Interviewer: The target is a bacterial sulfurtransferase, with this sequence: MDHHDEEFLRRAQAARARIKEIEPQQVDASLASGAVAIDVREPGEYQKGSLPSARNVALDSITRQIEGVAPDKDAPMVCFCNGGNRGALAAAQLVDLGYTNVQSIAGGLRAYQKANDTSESSA

The binder is a nanobody, numbered sequentially rather than by an antibody scheme, and it starts as: QLQLVESGGGLVQAGGSLRLSCTASGSVILMGWFRQGPGKEREFVAVIWWESGKTSYVDSVKGRFTISRDNAKNTLYLQMNSLKSEDTAVYYCAAHDVFYAPGAYWGKGTRVTVSS

This is the structural model for those sequences.
């Protein structure tokens, strides 16, 4: 494993110790109750599909852009990426910026999509 | 600003059925039902993604409750069958509109009482 990849994973694990994760099965309920969805992937990933209504603020742009996207620091927020690592890192940065109600999706979009494969559709 | 108006609550005997309705005044992305029983915190019941129709339910209501929507009437429904005393609660409609403002819009609630 590349040293840089190991450092990234170590930072993500440290972030998880400081932040709250939301289980994929609970995400829709959180959004329905008013949480803001933040996709922290790169714009090219976001353009290929995301959660409906999600706003894109790439991980490296959080400090510069998040207040313009989500100015209420007490609003419930759900951050996510593909696998959960960037989401955890983003949530830790948001906590450091004074956001008081931040969660990251455990296992990211991949886990969320897997959980929803068993969801029933209503017509 | 989005307004939500619930209706359909009432008194019903255990084993009975009720249908709740919630009409939204504007476009929504996601709508759902929450409930608050006596002395309890508000809990999630069911949710529907407006465009796709995809649904999720709390386990305790699966097979008994059905969430649905009518796009033409901009109305959310909750069909509640096989009601139990533990379903007694004030039921709240919640919605996330198409705009990016944080927070949900909430209705005032409609009371459901299930007697044994």
């Amino acid at each position: 494993m590349d040293h840089h990849d190991e450092e990234f994973l170590r930072r993500a694990q440290a972030a998880r110790a400081r932040i709250k994760e939301i289980e994929p099965q609970q995400v829709d309920a959180s959004l329905a109750s008013g949480a803001v969805a933040i996709d922290v992937r790169e714009p090219g990933e976001y353009q290929k599909g995301s959660l409906p209504s999600a706003r894109n603020v790439a991980l490296d742009s959080i400090t510069r852009q998040i207040e313009g996207v989500a100015p209420d620091k007490d609003a419930p927020m759900v951050c996510f990426c593909n696998g959960g690592n960037r989401g955890a890192l983003a949530a830790a940065q948001l906590v450091d910026l004074g956001y008081t109600n931040v969660q990251s999706i455990a296992g990211g979009l991949r886990a969320y999509q897997k959980a929803n494969d068993t969801s029933e559709s209503s017509a | 600003q989005l307004q939500l108006v619930e209706s359909g609550g009432g008194l019903v005997q255990a084993g009975g059925s009720l249908r709740l309705s919630c009409t939204a005044s504007g476009s929504v992305i996601l709508m759902g039902w929450f409930r608050q029983g006596p002395g309890k915190e508000r809990e999630f019941v069911a949710v529907i993604w407006w465009e796709s129709g995809k649904t999720s339910y709390v386990d305790s209501v699966k097979g008994r409750f059905t969430i649905s929507r009518d796009n033409a009437k901009n109305t959310l429904y909750l069909q509640m069958n096989s009601l139990k005393s533990e379903d007694t609660a004030v039921y709240y409609c919640a919605a996330h509109d198409v705009f990016y403002a944080p927070g949900a819009y909430w209705g005032k609630g409609t009371r459901v009482t299930v007697s044994s």

Where does it sit?

Designer: Mainly on the target's helix from Asp28 to Ser33 and the following Gly34, Ala35 and Val36. Around these lie Pro52, Ser53, Arg55, the loop containing Asp72, and a helix bearing Tyr112 and Asn116. Every structure here, like every gain, loss or unchanged result, is a computational estimate rather than a measurement.

Interviewer: How does the first trial, His96→Phe, fare?

Designer: The binder's His96 hydrogen-bonds to the backbone of target Leu31. The variant is a far poorer predicted binder, with no reliable placement on the target. Phenylalanine cannot make that bond, and probably suits the exposed backbone badly.

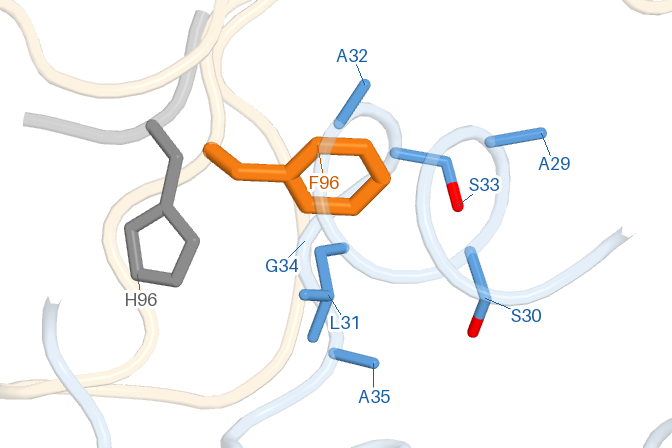
His96→Phe overlaid on the starting pose near target Leu31 and Ala35, with the old side chain gray, the new one orange and target residues blue. Only one of the repeated predictions is pictured each time, with dashes for its possible hydrogen bonds; only those that persist from model to model count as bonds in the text.

Interviewer: What about Lys54→Arg?

Designer: Lys54 only grazes target Asn116 and Ser121. Predicted affinity rises, making this the current lead, on which trials build until a variant beats it. Arginine forms a salt bridge with target Asp28 and hydrogen-bonds to Tyr112 and Asn116. Its broad guanidinium group likely links partners that lysine's single amine cannot.

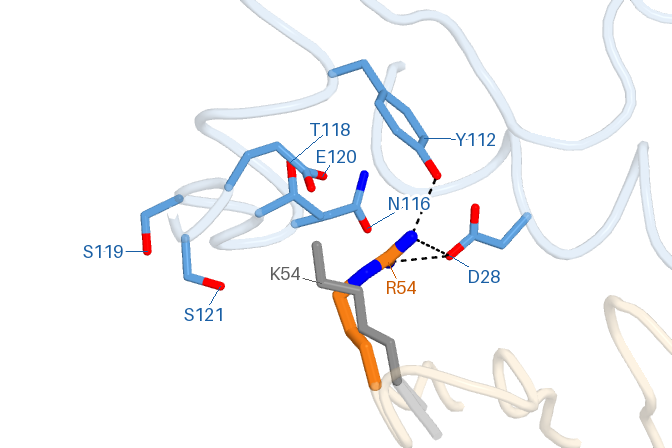
Lys54→Arg beside target Asp28, Tyr112 and Asn116.

Interviewer: And His96→Lys?

Designer: In the current lead, His96 just brushes target Leu31, Ala35 and Ser53. The variant is expected to be a stronger binder and is kept. Lysine hydrogen-bonds to the target's Ala35 backbone, suggesting that a long, flexible donor fits here. Binder Thr55 also gains a backbone hydrogen bond to target Ser119, and binder Tyr100 meets target Arg55.

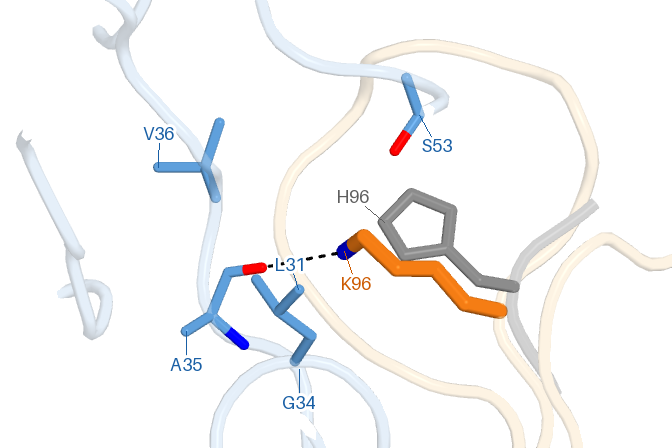
His96→Lys with target Leu31, Gly34, Ala35 and Ser53.

Interviewer: What does Val98→Glu do?

Designer: Val98 has no lasting contact with the target. Predicted affinity holds about level, so valine stays. Glutamate finds no partner either, and binder Thr55 loses its bond at no apparent cost.

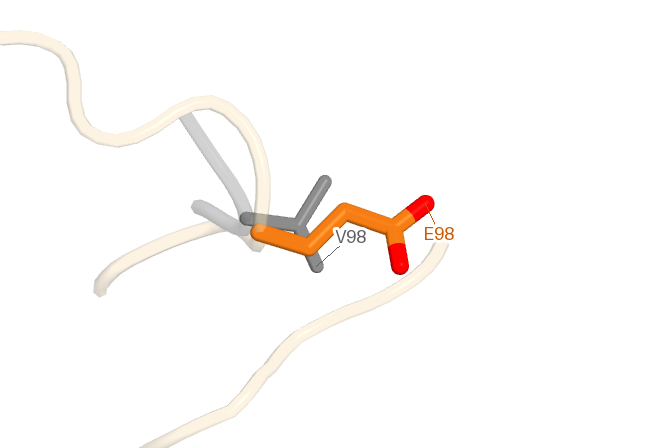
Val98→Glu, with no target residue near enough to draw.

Interviewer: How about Ser56→Tyr?

Designer: Ser56 hydrogen-bonds to target Asp28. The mutation is predicted to destabilize the complex greatly. Tyrosine rests against target Gln25 and Ser119 instead, and the bond from binder Thr55 goes too. The ring probably carries its hydroxyl too far out to serve Asp28.

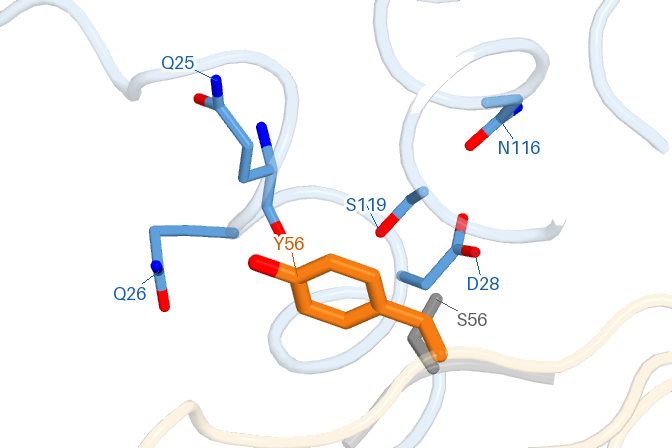
Ser56→Tyr among target Gln25, Asp28 and Ser119.

Interviewer: What happens with Gly53→Leu?

Designer: Gly53 makes no consistent target contact in the current lead. The variant is a comparable predicted binder and is set aside. Leucine engages nothing, while binder Thr55 and Ser56 lose their hydrogen bonds. So the penalty for Tyr56 may reflect bulk as much as a missing bond.

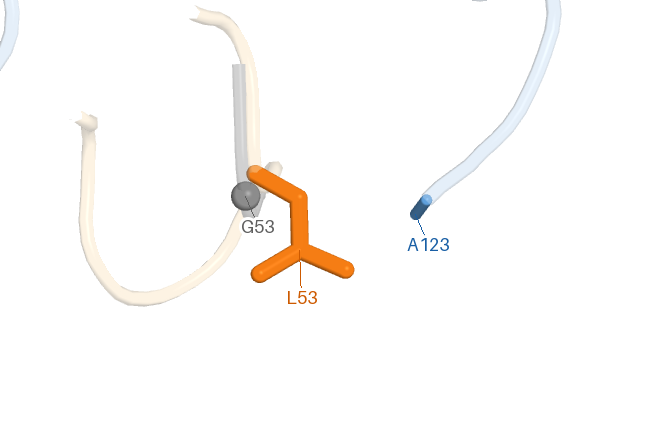
Gly53→Leu near target Ala123.

Interviewer: And Tyr100→Asp?

Designer: Tyr100 lies against target Ser53, Ala54 and Arg55. Predicted affinity hardly moves, and tyrosine remains. Aspartate still touches Ser53 and makes a salt bridge and a backbone hydrogen bond with Arg55. Lost ring packing and the cost of stripping water from the charges may offset those gains.

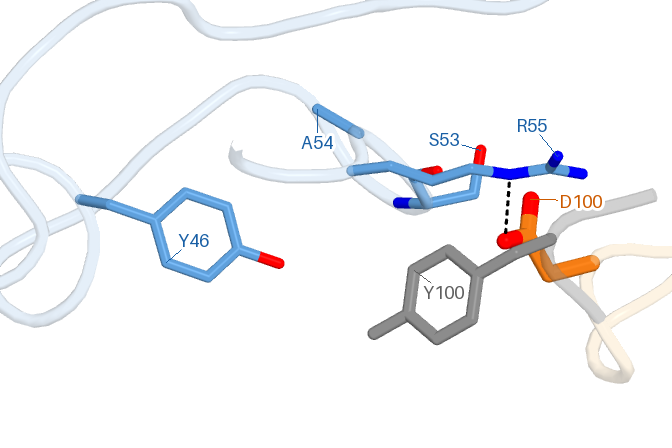
Tyr100→Asp alongside target Ser53, Ala54 and Arg55.

Interviewer: What comes of Gly53→Asn?

Designer: The glycine, again, has no regular partner. Expected binding strength is about the same, so the current lead stands. Asparagine, like leucine, picks up no contact, which suggests this position contributes little.

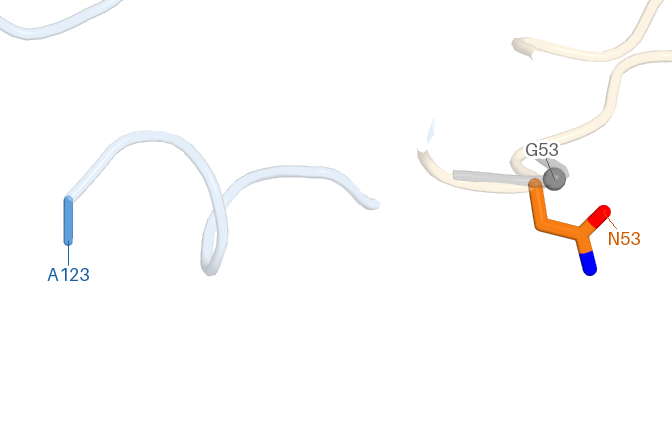
Gly53→Asn near target Ala123.

Interviewer: How does Val47→His compare?

Designer: Val47 sits against target Asp28 on the central helix. Predicted affinity falls sharply, and no dependable binding arrangement emerges. A larger, polar ring plausibly fails to fit where compact valine does, though there are no new contacts to confirm that.

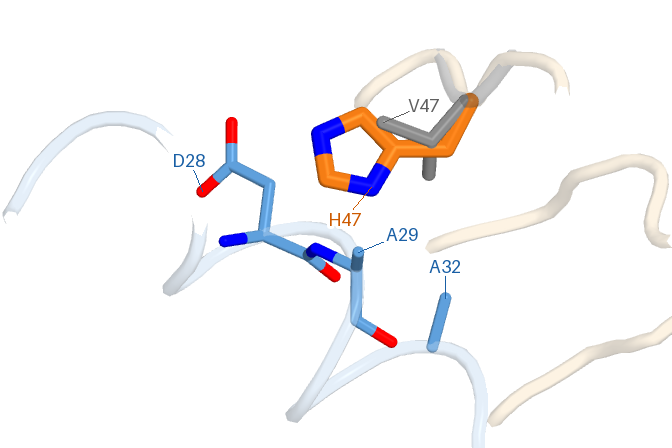
Val47→His overlaid on the earlier pose, by target Asp28, Ala29 and Ala32.

Interviewer: What about Gly103→Tyr?

Designer: Gly103 shares a backbone-to-backbone hydrogen bond with target Gly34. This variant is expected to be a much weaker binder, and its position on the target is uncertain. The two backbones probably approach too closely to admit a ring.

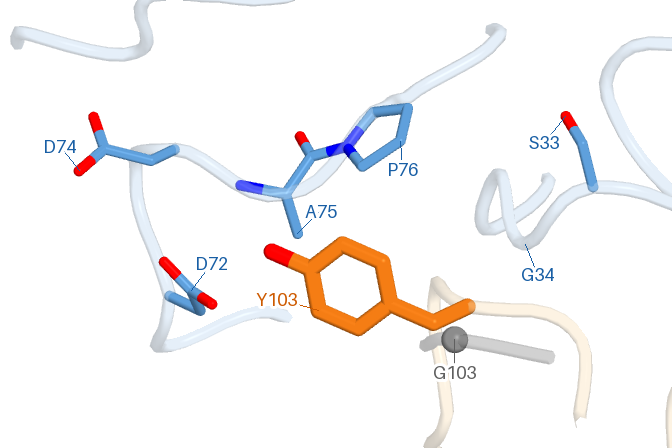
Gly103→Tyr overlaid on the earlier pose, by target Ser33, Gly34 and Asp72.

Interviewer: And the trial of Ile48→Phe?

Designer: Ile48 doesn't steadily engage the target. The predicted stability of the complex is essentially unchanged, and isoleucine is retained. Phenylalanine also stays out of the interface, although binder Leu30 loses touch with target Leu31.

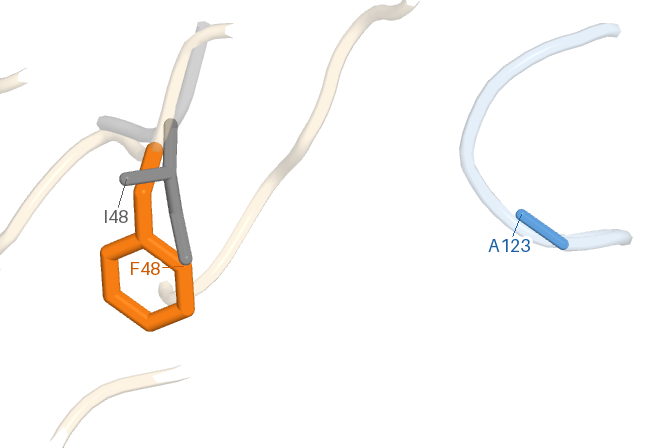
Ile48→Phe with target Ala123.

Interviewer: What does Pro102→Leu bring?

Designer: Pro102 leans on target Val36. The result is a similar predicted binder, so it isn't adopted. Leucine meets the same valine, and its extra hydrophobic bulk appears to find nothing more.

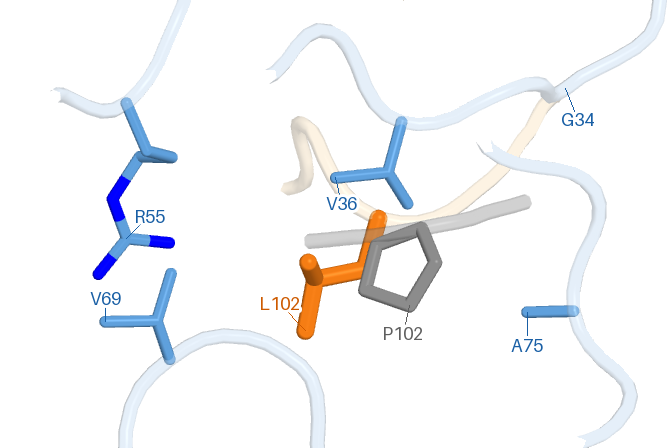
Pro102→Leu near target Val36, Val69 and Ala75.

Interviewer: How about Thr55→Gln?

Designer: Thr55 bonds through its backbone to target Ser119. Predicted affinity stays roughly where it was, and so does the current lead. Glutamine preserves the bond, presumably because it doesn't depend on the side chain.

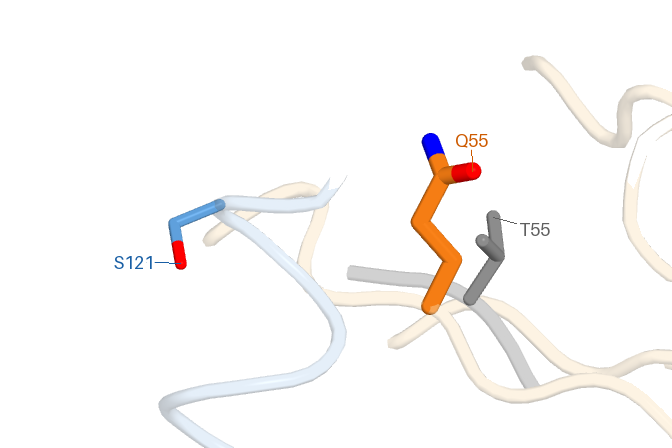
Thr55→Gln beside target Ser121.

Interviewer: What happens with Trp49→Phe?

Designer: Trp49 covers target Asp28, Leu31 and Pro52, and hydrogen-bonds to Asp28. The mutation is predicted to stabilize the complex and is carried forward. Phenylalanine gives up the bond but keeps the packing. Binder Val47, Ser56 and Lys96 now press against target Ala32, Asp28 and Gly34, respectively, so the smaller ring may let the surfaces settle closer.

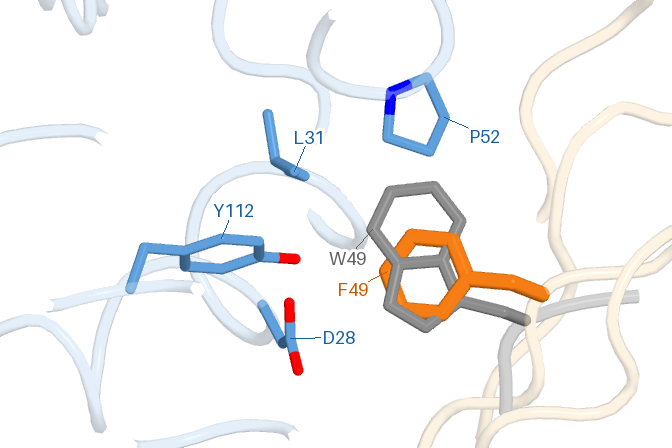
Trp49→Phe with target Asp28, Leu31 and Pro52.

Interviewer: And Arg54→Tyr + Lys96→Ile together?

Designer: Arg54 bonds with target Asp28, Tyr112 and Asn116 and touches Glu120. Lys96 lies along target Gly34 and hydrogen-bonds to Ser53 and the Ala35 backbone. With both replaced, predicted affinity falls steeply. Tyrosine hydrogen-bonds to Asp28 and Asn116 but offers no salt bridge, isoleucine merely skims the surface, and binder Gly103 loses its backbone bond. Removing two positively charged donors is a likely cause, but the blame can't be divided.

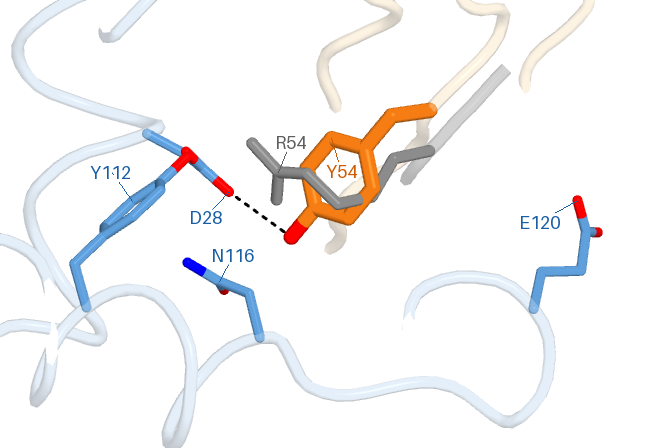
Arg54→Tyr among target Asp28, Tyr112, Asn116 and Glu120.

Interviewer: How does Gly103→Val fare?

Designer: Gly103 still holds the backbone of target Gly34 in the current lead. Valine gives a poorer predicted binder. It makes only glancing contact with Gly34, and binder Lys96 loses its bond to target Ser53. As with tyrosine, a side chain here seems to push the chains apart.

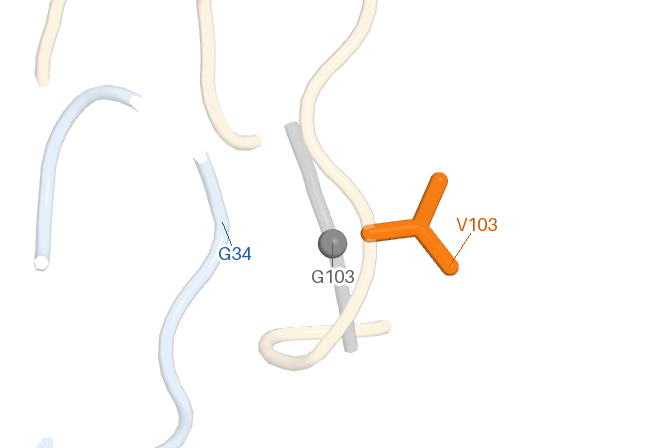
Gly103→Val next to target Gly34.

Interviewer: What about Val98→Glu + Pro102→Gln?

Designer: Val98 has no stable partner, and Pro102 now scarcely reaches target Val36. The pair gives a better predicted binder and is kept. Glu98 makes a backbone hydrogen bond to target Arg55. Gln102 nestles among target Val36, Ala70, Asp72 and Ala75, bonding to the Asp72 backbone. Binder Lys96 trades its bonds to target Ala35 and Ser53 for one to the Gly34 backbone. Val98→Glu alone was neutral in an earlier lead, but glutamine is never tried alone, so the gain belongs to the pair.

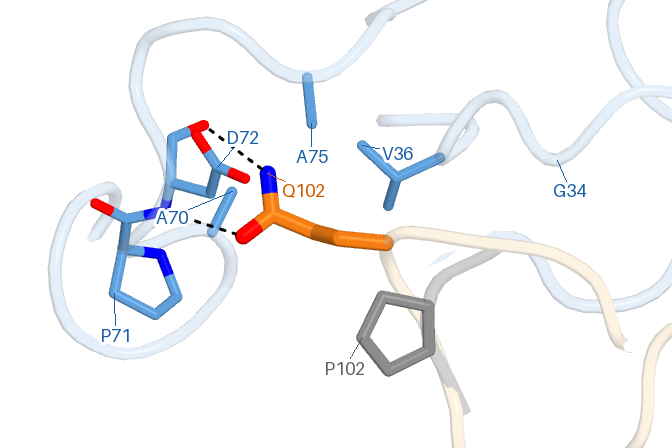
Pro102→Gln among target Val36, Ala70, Asp72 and Ala75.

Interviewer: Which design ranks highest overall?

Designer: That one, a far better predicted binder than the start. It carries Trp49→Phe + Lys54→Arg + His96→Lys + Val98→Glu + Pro102→Gln: QLQLVESGGGLVQAGGSLRLSCTASGSVILMGWFRQGPGKEREFVAVIFWESGRTSYVDSVKGRFTISRDNAKNTLYLQMNSLKSEDTAVYYCAAKDEFYAQGAYWGKGTRVTVSS

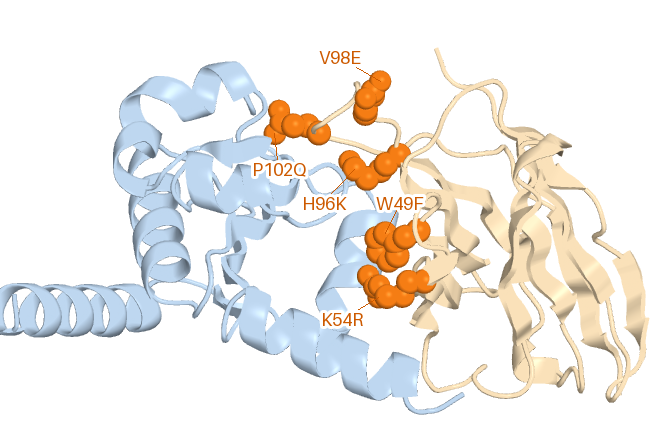
The whole final complex, target pale blue and binder pale orange, with side chains that differ from the start as orange spheres.

Interviewer: So what does this target want from a binder?

Designer: The predictions favor a closely fitting hydrophobic face over the target's helix from Asp28 to Ser33, supplied by binder Leu30, Phe34, Phe44, Val47, Phe49 and Trp106. At position 49, phenylalanine is preferred to tryptophan.

Around that face, they favor hydrogen-bond donors of suitable length. Binder Arg54 ties together target Asp28, Tyr112 and Asn116, with the binder's small Ser56 also serving Asp28. Binder Lys96 reaches the target backbone around Gly34 and Ala35. Glu98 and Gln102, taken together, extend the binder's contacts to target Arg55 and the Asp72 loop. Binder position 103 is best left as glycine, so the backbones can pair.

They argue against aromatic bulk at binder position 56, phenylalanine at 96, histidine at 47, valine or tyrosine at 103, and exchanging Arg54 and Lys96 together for tyrosine and isoleucine. The mutations tried at 48, 53, 55 and 100 leave predicted affinity about level, even when one adds a salt bridge.